# A nanobody interface with a FaeA/PapI family regulator

The target is a FaeA/PapI family transcriptional regulator from Escherichia.

Target sequence: MKKNHSLIVRFLIAKKNIGVDNVSTREIADSIELTIYQARQQLEYLCQYGVVERISTERGRPTMWRIPC

Starting nanobody (VHH), numbered sequentially along the chain: QVQLQESGGGLVQAGGSLRLSCAASGRTSSIHNMGWFRQAPGKEREFVAAINLPIGVTYDADSVKGRFAISRDNAKNTVYLQMNSLKPEDTAVYYCAASESPWFTIPEEWYDYWGQGTQVTVSS

The predicted pose of the binder on its target:
């Protein structure tokens, strides 16, 4: 959903402005009232088109996301 | 390789509206992101709004949130900036910019191409 895409971008930029570059799928989902599954689907689509970046994580750690620049 | 031409600037009274256009020509298929920046006299150029051309995701600066909206045409070679509820502090030269980067970009250093700018003046 295009509205959800813009909400995700706004949330990530707001987090970056307070010094938090990397945000988990769970926190993003909670912020815009999606399930973790729905949020992951949206984030992977945005990542495919370069809007957000998936951050490689160690095993057992949640996937993190950021605005790439 | 890519040329950008802004239009639609002018003089408008406070509370009024204006729509800026930016037409891209040349190798436009290489452009992934377009944005608007503005520069008031004696100030540094600042970000206004950006759009990811392939999927239409947008972001606007807090200073214009709710008042300005960036959009694109179907051919993805023209972007618009709809400016509503204009204030004297919106007075600036507005620049269109475009990036070949596949990444969604806000910092001006990531934009490869720039227009010459269009003056917007908001009278009180």
């Amino acid at each position: 959903m295009k509205k959800n895409h813009s909400l995700i971008v706004r949330f990530l930029i707001a987090k970056k402005n307070i010094g938090v570059d990397n945000v988990s799928t769970r926190e993003i989902a909670d912020s815009i009232e999606l399930t973790i599954y729905q949020a992951r689907q949206q984030l992977e689509y945005l990542c495919q088109y370069g809007v957000v970046e998936r951050i490689s994580t160690e095993r057992g750690r949640p996937t993190m996301w950021r605005i790439p620049c | 390789q890519v040329q950008l031409q802004e239009s639609g600037g002018g003089l408008v009274q406070a509370g009024g509206s204006l729509r800026l256009s930016c037409a891209a020509s040349g190798r436009t298929s290489s452009i992934h992101n377009m944005g608007w920046f503005r520069q008031a006299p004696g100030k540094e150029r600042e970000f206004v709004a950006a759009i990811n051309l392939p999927i239409g995701v947008t972001y606007d600066a807090d200073s214009v949130k709710g008042r300005f909206a960036i959009s694109r045409d179907n051919a993805k070679n023209t972007v618009y900036l709809q400016m509503n509820s204009l204030k004297p502090e919106d007075t600036a030269v507005y620049y269109c910019a475009a990036s070949e980067s596949p990444w969604f970009t806000i910092p001006e250093e990531w934009y490869d191409y720039w227009g010459q700018g269009t003056q917007v003046t908001v009278s009180s």

All structures here are computed, and every effect is a prediction drawn from those models rather than a measurement.

## CDR3 and the target's loops

The first step, W103L in CDR3 of the binder, leaves the modelled interface about as good as in the starting design, which remains the baseline. The tryptophan lies against target G50, E53, P68 and C69, whereas the smaller leucine reaches only G50 and P68. Binder framework residue R72 also comes near the similarly charged target K2. The full spread of the indole ring appears dispensable when a hydrophobic side chain still covers G50 and P68.

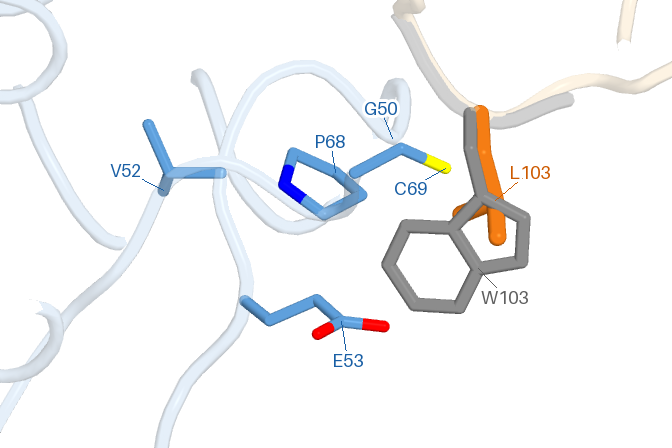
W103L beside target G50, E53, P68 and C69, with the old side chain in gray, the new one in orange and target residues in blue. In every panel, a dashed line is a polar contact in that particular model; some don't hold up in repeat predictions, and the text doesn't count them.

## CDR2 and its CDR3 neighbours

The next step, I55E/P107I, is predicted to destabilize the complex and is not kept. In the baseline, binder I55 in CDR2 rests against target Y45, Y49 and V51, and binder P107 in CDR3 meets target C69. The variant has no reliable placement on the target, so its contacts are unknown. A carboxylate is a plausible misfit among aromatic and aliphatic side chains, but the effects of the two changes cannot be separated.

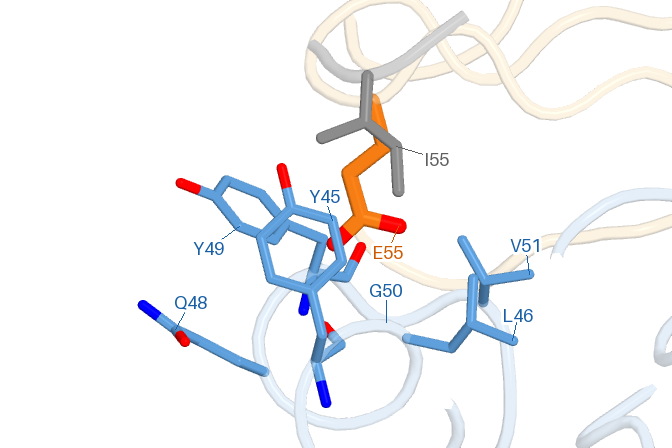
I55E near target Y45, Y49 and V51, with the variant overlaid on the earlier design's pose.

With N52Y/F104L, the modelled interface deteriorates sharply, and the baseline stays. Binder N52 in CDR2 and F104 in CDR3 both contact target V51, and the backbone of F104 forms a hydrogen bond with that of target G50. The variant's position is uncertain. Tyrosine could crowd this shared spot, or leucine could support the backbone pairing less well than phenylalanine, and this step does not distinguish between them.

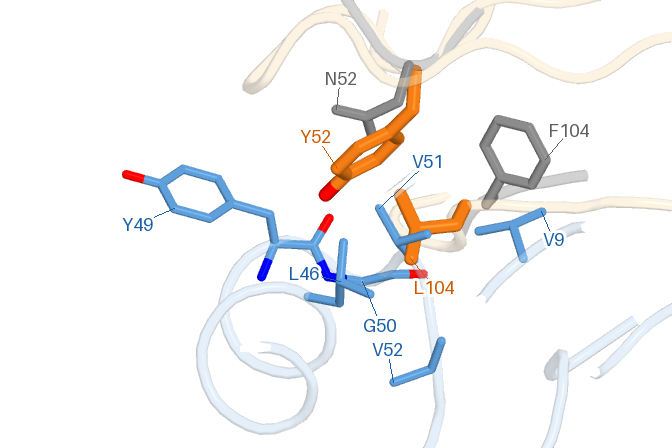
N52Y/F104L near target Y49, G50 and V51, superimposed on the earlier design's pose.

I55F alone has a strongly negative predicted effect and is dropped. The isoleucine's contacts with target Y45, Y49 and V51 give way to a complex that cannot be modelled with confidence. Phenylalanine is also hydrophobic, so hydrophobicity is evidently not enough here. A rigid, flat ring may not fit the space that the compact, branched isoleucine occupies.

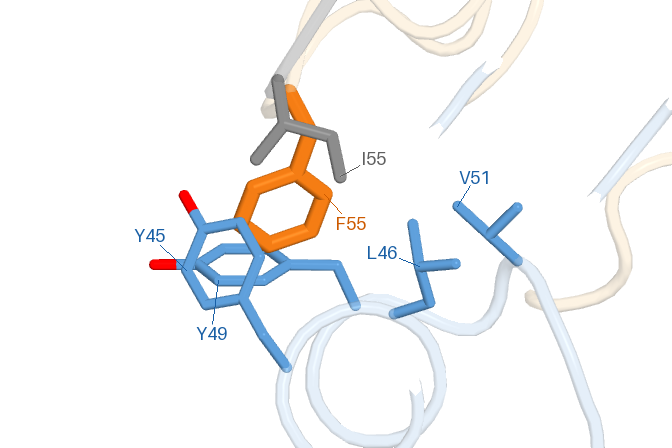
I55F among target Y45, L46, Y49 and V51, placed on the earlier design's pose.

The Y59K variant is predicted to bind much worse, so the starting design is retained. Binder Y59 in CDR2 lies across V9, R10 and I13 on a target helix, and no dependable arrangement emerges for the lysine variant. A likely explanation is that lysine gives up the broad ring surface covering these residues while bringing a positive charge close to target R10.

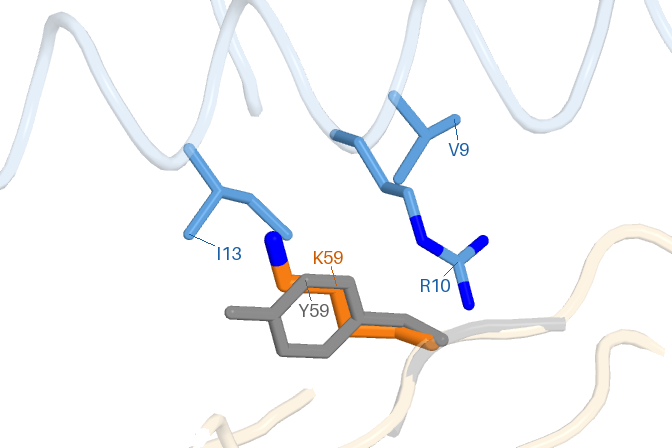
Y59K beside target V9, R10 and I13, overlaid on the earlier design's pose.

## Around target Y49 and G50

P102K in CDR3 is predicted to stabilize the complex, and this variant becomes the baseline. Both the proline and the lysine only graze target Y49 and G50, so the contacts do not explain the gain. Replacing proline frees the backbone and may let the loop settle differently, although that is conjecture.

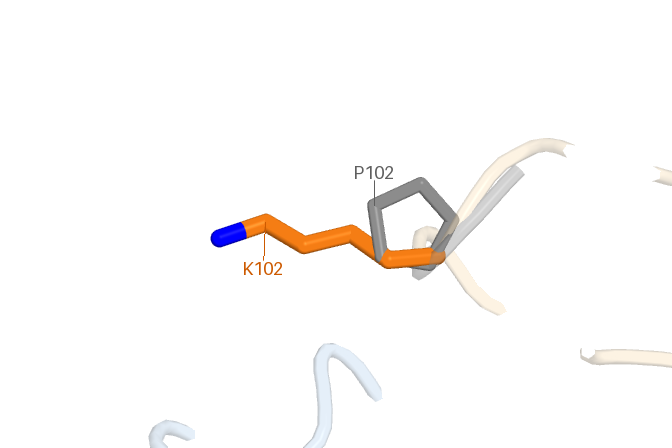
P102K, with no target residue near enough to be drawn.

The modelled interaction gets weaker with I55M, which is not carried forward. In the new baseline, binder I55 sits against target Y45 and Y49, and the methionine variant has no well-defined binding position. Methionine is similar in volume to isoleucine but unbranched and more flexible. Together with I55F, this suggests that the site depends on side-chain shape.

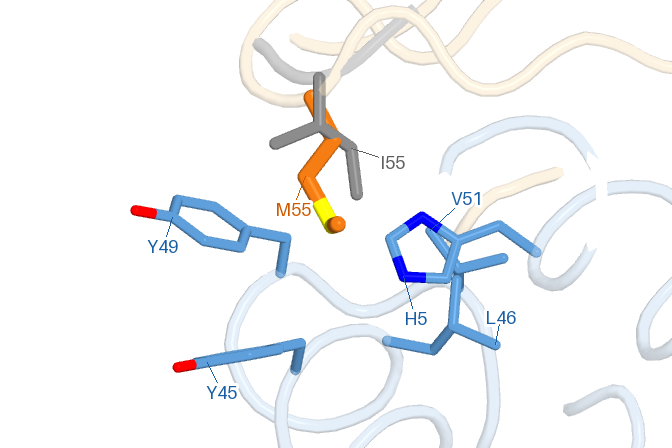
I55M near target H5, Y45, Y49 and V51.

I55V/V57G is predicted to destabilize the complex severely and is set aside. Binder I55 contacts target Y45 and Y49, while its CDR2 neighbour V57 contacts target H5 and V51. The variant cannot be placed reliably. Both changes remove nonpolar surface, and glycine also loosens the backbone, but the share of each in the loss is unknown.

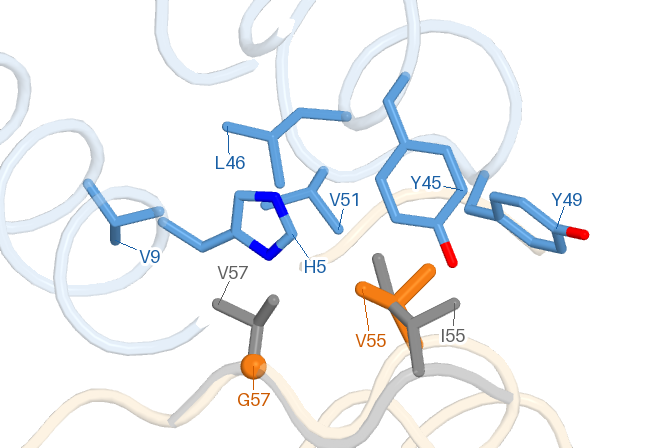
I55V/V57G near target H5, Y45, Y49 and V51, shown on the earlier design's pose.

## Toward target I13 and C69

For I106L in CDR3, the predicted effect is neutral and the baseline is unchanged. Leucine meets target I13 just as isoleucine does, while binder V57 loses its contact with target H5. Either aliphatic isomer seems able to provide the nonpolar contact at position 106.

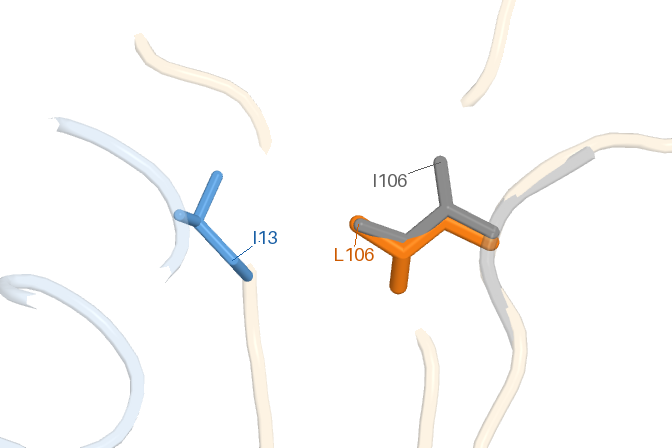
I106L next to target I13.

P107F also makes little difference to the modelled interface and is not adopted. Proline and phenylalanine each contact C69, the last residue of the target chain as modelled. The larger ring finds no additional partner, which suggests that this position has room to spare but gains little from hydrophobic bulk.

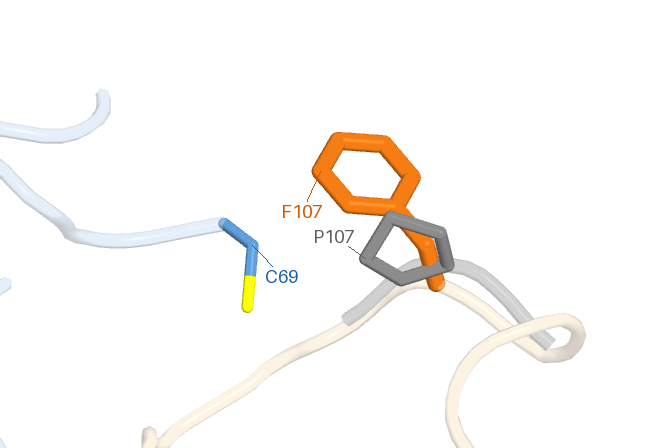
P107F next to target C69.

## The target helices and V51

With I55F/Y59N, the modelled interaction gets much weaker, and both changes are discarded. The baseline has binder I55 against target Y45 and Y49, and binder Y59 against target V9, R10 and I13, whereas the variant's placement is unresolved. I55F was already strongly unfavorable in the starting design and could account for the result. Little can therefore be concluded about asparagine at position 59.

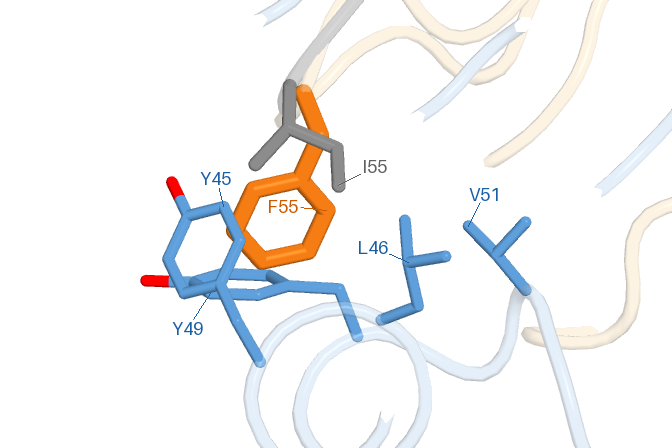
I55F near target Y45, Y49 and V51, superimposed on the earlier design's pose.

The predicted effect of F104L/I106L is strongly negative, and the baseline holds. Binder F104 pairs its backbone with target G50 and leans on target V51, while binder I106 contacts target I13. The variant yields no trustworthy complex. Because I106L alone is neutral on this same baseline, F104L is the likelier cause, although the two could interact. Leucine can make the same backbone hydrogen bond in principle, so the ring may be what holds this part of CDR3 in position.

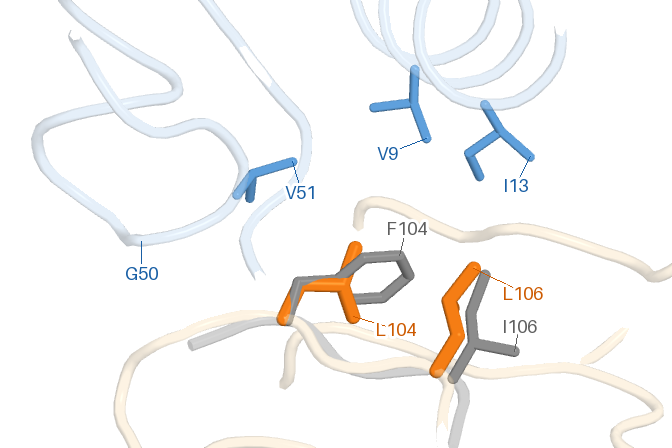
F104L/I106L near target V9, I13, G50 and V51.

The Y59F variant is predicted to bind about as well as the baseline, which keeps its tyrosine. Phenylalanine preserves the contacts with target V9, R10 and I13. The hydroxyl thus appears to add little, and the contrast with Y59K points to the aromatic ring as the useful feature.

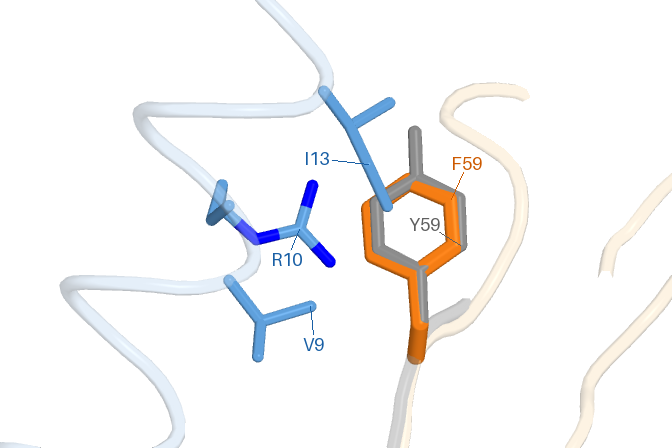
Y59F against target V9, R10 and I13.

V57L/Y59I makes the modelled interface deteriorate markedly and is not kept. The original binder residues span target H5 and V51 from position 57, and target V9, R10 and I13 from position 59. The variant has no credible binding position even though both replacements are hydrophobic. Loss of the ring at 59 would fit the earlier results, but the longer side chain at 57 may also contribute.

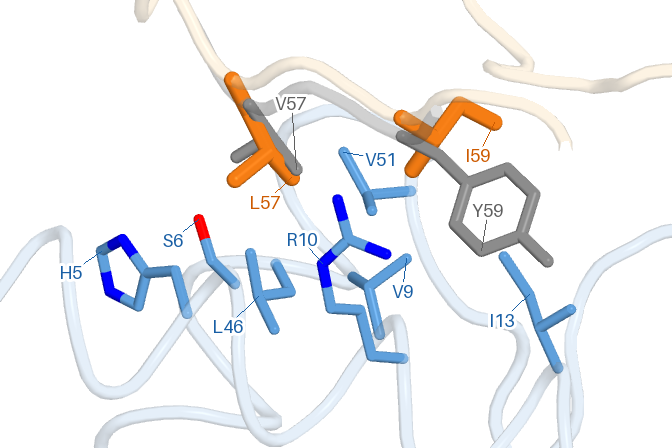
V57L/Y59I near target H5, V9, R10, I13 and V51.

V57S/W103F is predicted to bind far worse, leaving the baseline as it is. Binder V57 contacts target H5 and V51, and binder W103 covers target G50, E53 and P68. The variant's contacts cannot be assigned with confidence. The earlier tolerance of leucine at 103 casts some suspicion on the small, polar serine at 57, but neither change is tested alone.

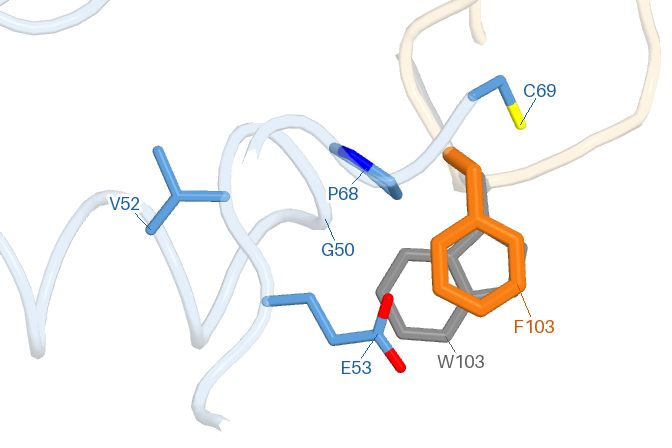
W103F near target G50, E53 and P68, overlaid on the earlier design's pose.

## The end of the target chain

The modelled interface improves with W110R in CDR3, which joins P102K in the baseline. The tryptophan's nonpolar contact with target C69 is replaced by a hydrogen bond from arginine to the C69 backbone, and binder T105 loses its contact with that residue. A long hydrogen-bond donor plausibly suits the exposed backbone oxygens at a chain end better than a large ring does.

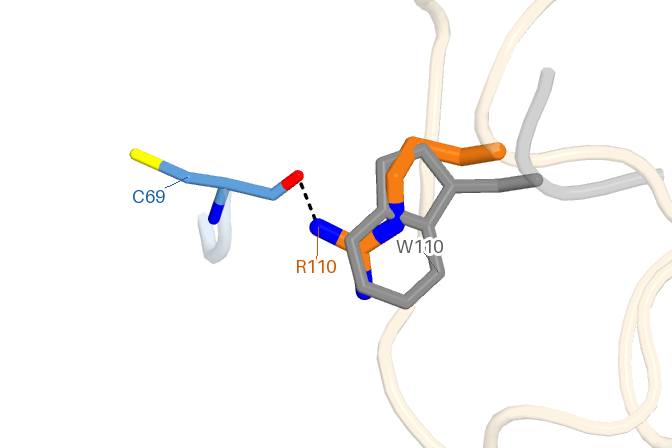
W110R next to target C69.

P107R/E109S is predicted to stabilize the complex substantially, and both CDR3 changes are carried forward. Neither binder P107 nor E109 has a persistent target contact in the preceding baseline. Afterwards, R107 forms a hydrogen bond to the backbone of target C69, S109 still has no steady partner, and binder K102 settles against target G50. The new bond is an attractive explanation, but removing the glutamate could also alter the loop's shape or electrostatics, so the gain belongs to the pair.

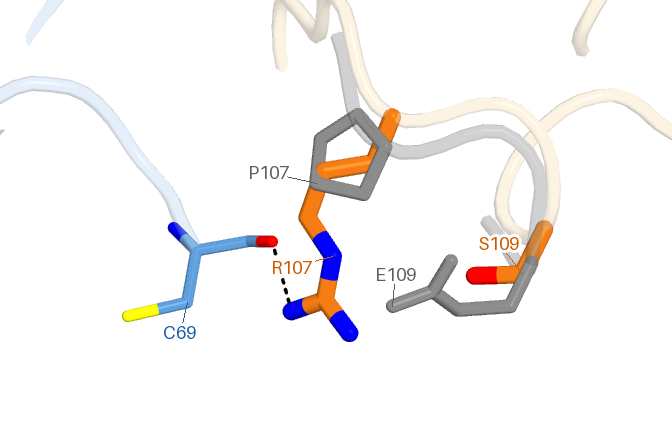
P107R/E109S near target C69.

## Around target R10 and I13

Y59R has a negative predicted effect and is not adopted. Of the tyrosine's target partners V9, R10 and I13, arginine keeps only I13, and it adds a hydrogen bond to the backbone of target P68. Elsewhere, binder I55 gains a contact with target H5, binder V57 gains one with target V9, and binder T105 forms a hydrogen bond to the target C69 backbone.

The binder framework, however, parts from target R10. The backbone hydrogen bond of D60 and the salt bridge of D62 are lost, along with the like-charge approach of K65. As with lysine, a positive side chain in place of the ring seems poorly suited to the surface around R10, and the added contacts do not compensate.

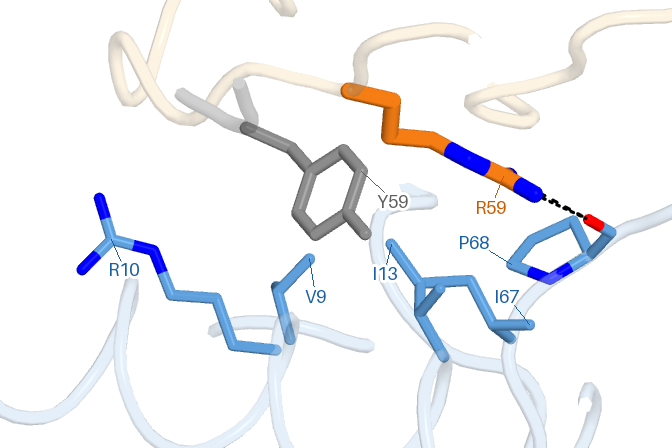
Y59R near target V9, R10, I13 and P68.

With I106D, the modelled interaction gets weaker, so isoleucine stays. The aspartate trades the nonpolar contact with target I13 for a salt bridge with target K16. Binder Y59 leaves target V9 and R10 and reaches target I67, and binder D60 loses its backbone hydrogen bond to R10. New contacts between binder V57 and target V9, and between binder K102 and target Y49, do not offset this. Given that leucine is tolerated, a hydrophobic residue at 106 probably helps keep the binder seated on this helix.

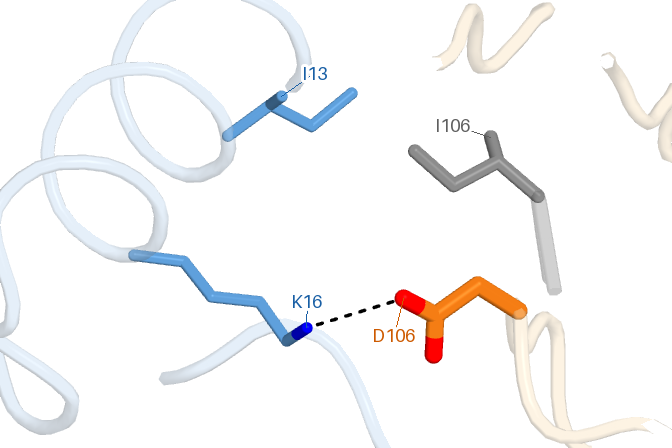
I106D near target I13 and K16.

## What the predictions favor

The best design carries P102K/P107R/E109S/W110R, all in CDR3. It is predicted to bind much better than the starting design, and its interface is modelled with confidence.

Final sequence: QVQLQESGGGLVQAGGSLRLSCAASGRTSSIHNMGWFRQAPGKEREFVAAINLPIGVTYDADSVKGRFAISRDNAKNTVYLQMNSLKPEDTAVYYCAASESKWFTIRESRYDYWGQGTQVTVSS

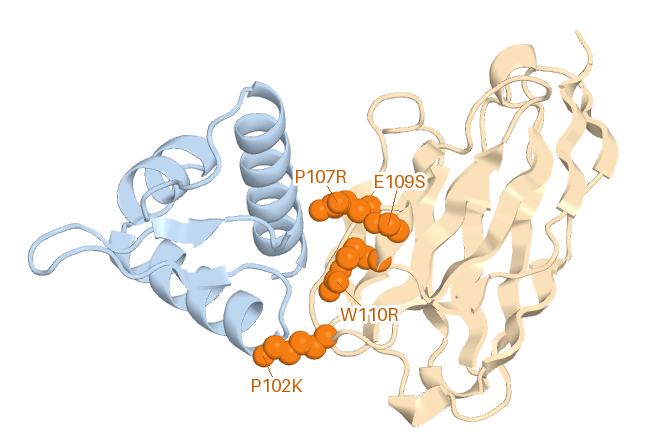
The final complex, with the target in pale blue, the binder in pale orange and the side chains that differ from the start as orange spheres.

The predictions favor keeping the binder's original hydrophobic contacts. Position 55 prefers isoleucine against target Y45 and Y49, over both phenylalanine and methionine. Position 59 favors an aromatic ring, tyrosine or phenylalanine, across target V9, R10 and I13. Position 106 accepts isoleucine or leucine against target I13, and position 103 accepts tryptophan or leucine over target G50 and P68. V57 and F104, both beside target V51, are best retained, although the evidence comes only from paired changes.

Polar contacts surround these residues in the final model. Binder N52 and the F104 backbone form hydrogen bonds to the backbones of target Y49 and G50, respectively, while framework D60 and D62 engage target R10. The modelled gains come from lysine at 102, arginine at 110, and arginine at 107 together with serine at 109. In the final model it is R107 that bonds to the backbone of target C69, with R110 no longer holding a steady contact, so this chain end appears to favor a long, positively charged donor.

The predictions argue against a positive charge at binder position 59, aspartate at 106 and a change of shape at 55. A new hydrogen bond or salt bridge is not expected to help if it costs the nonpolar contacts along target V9, R10 and I13.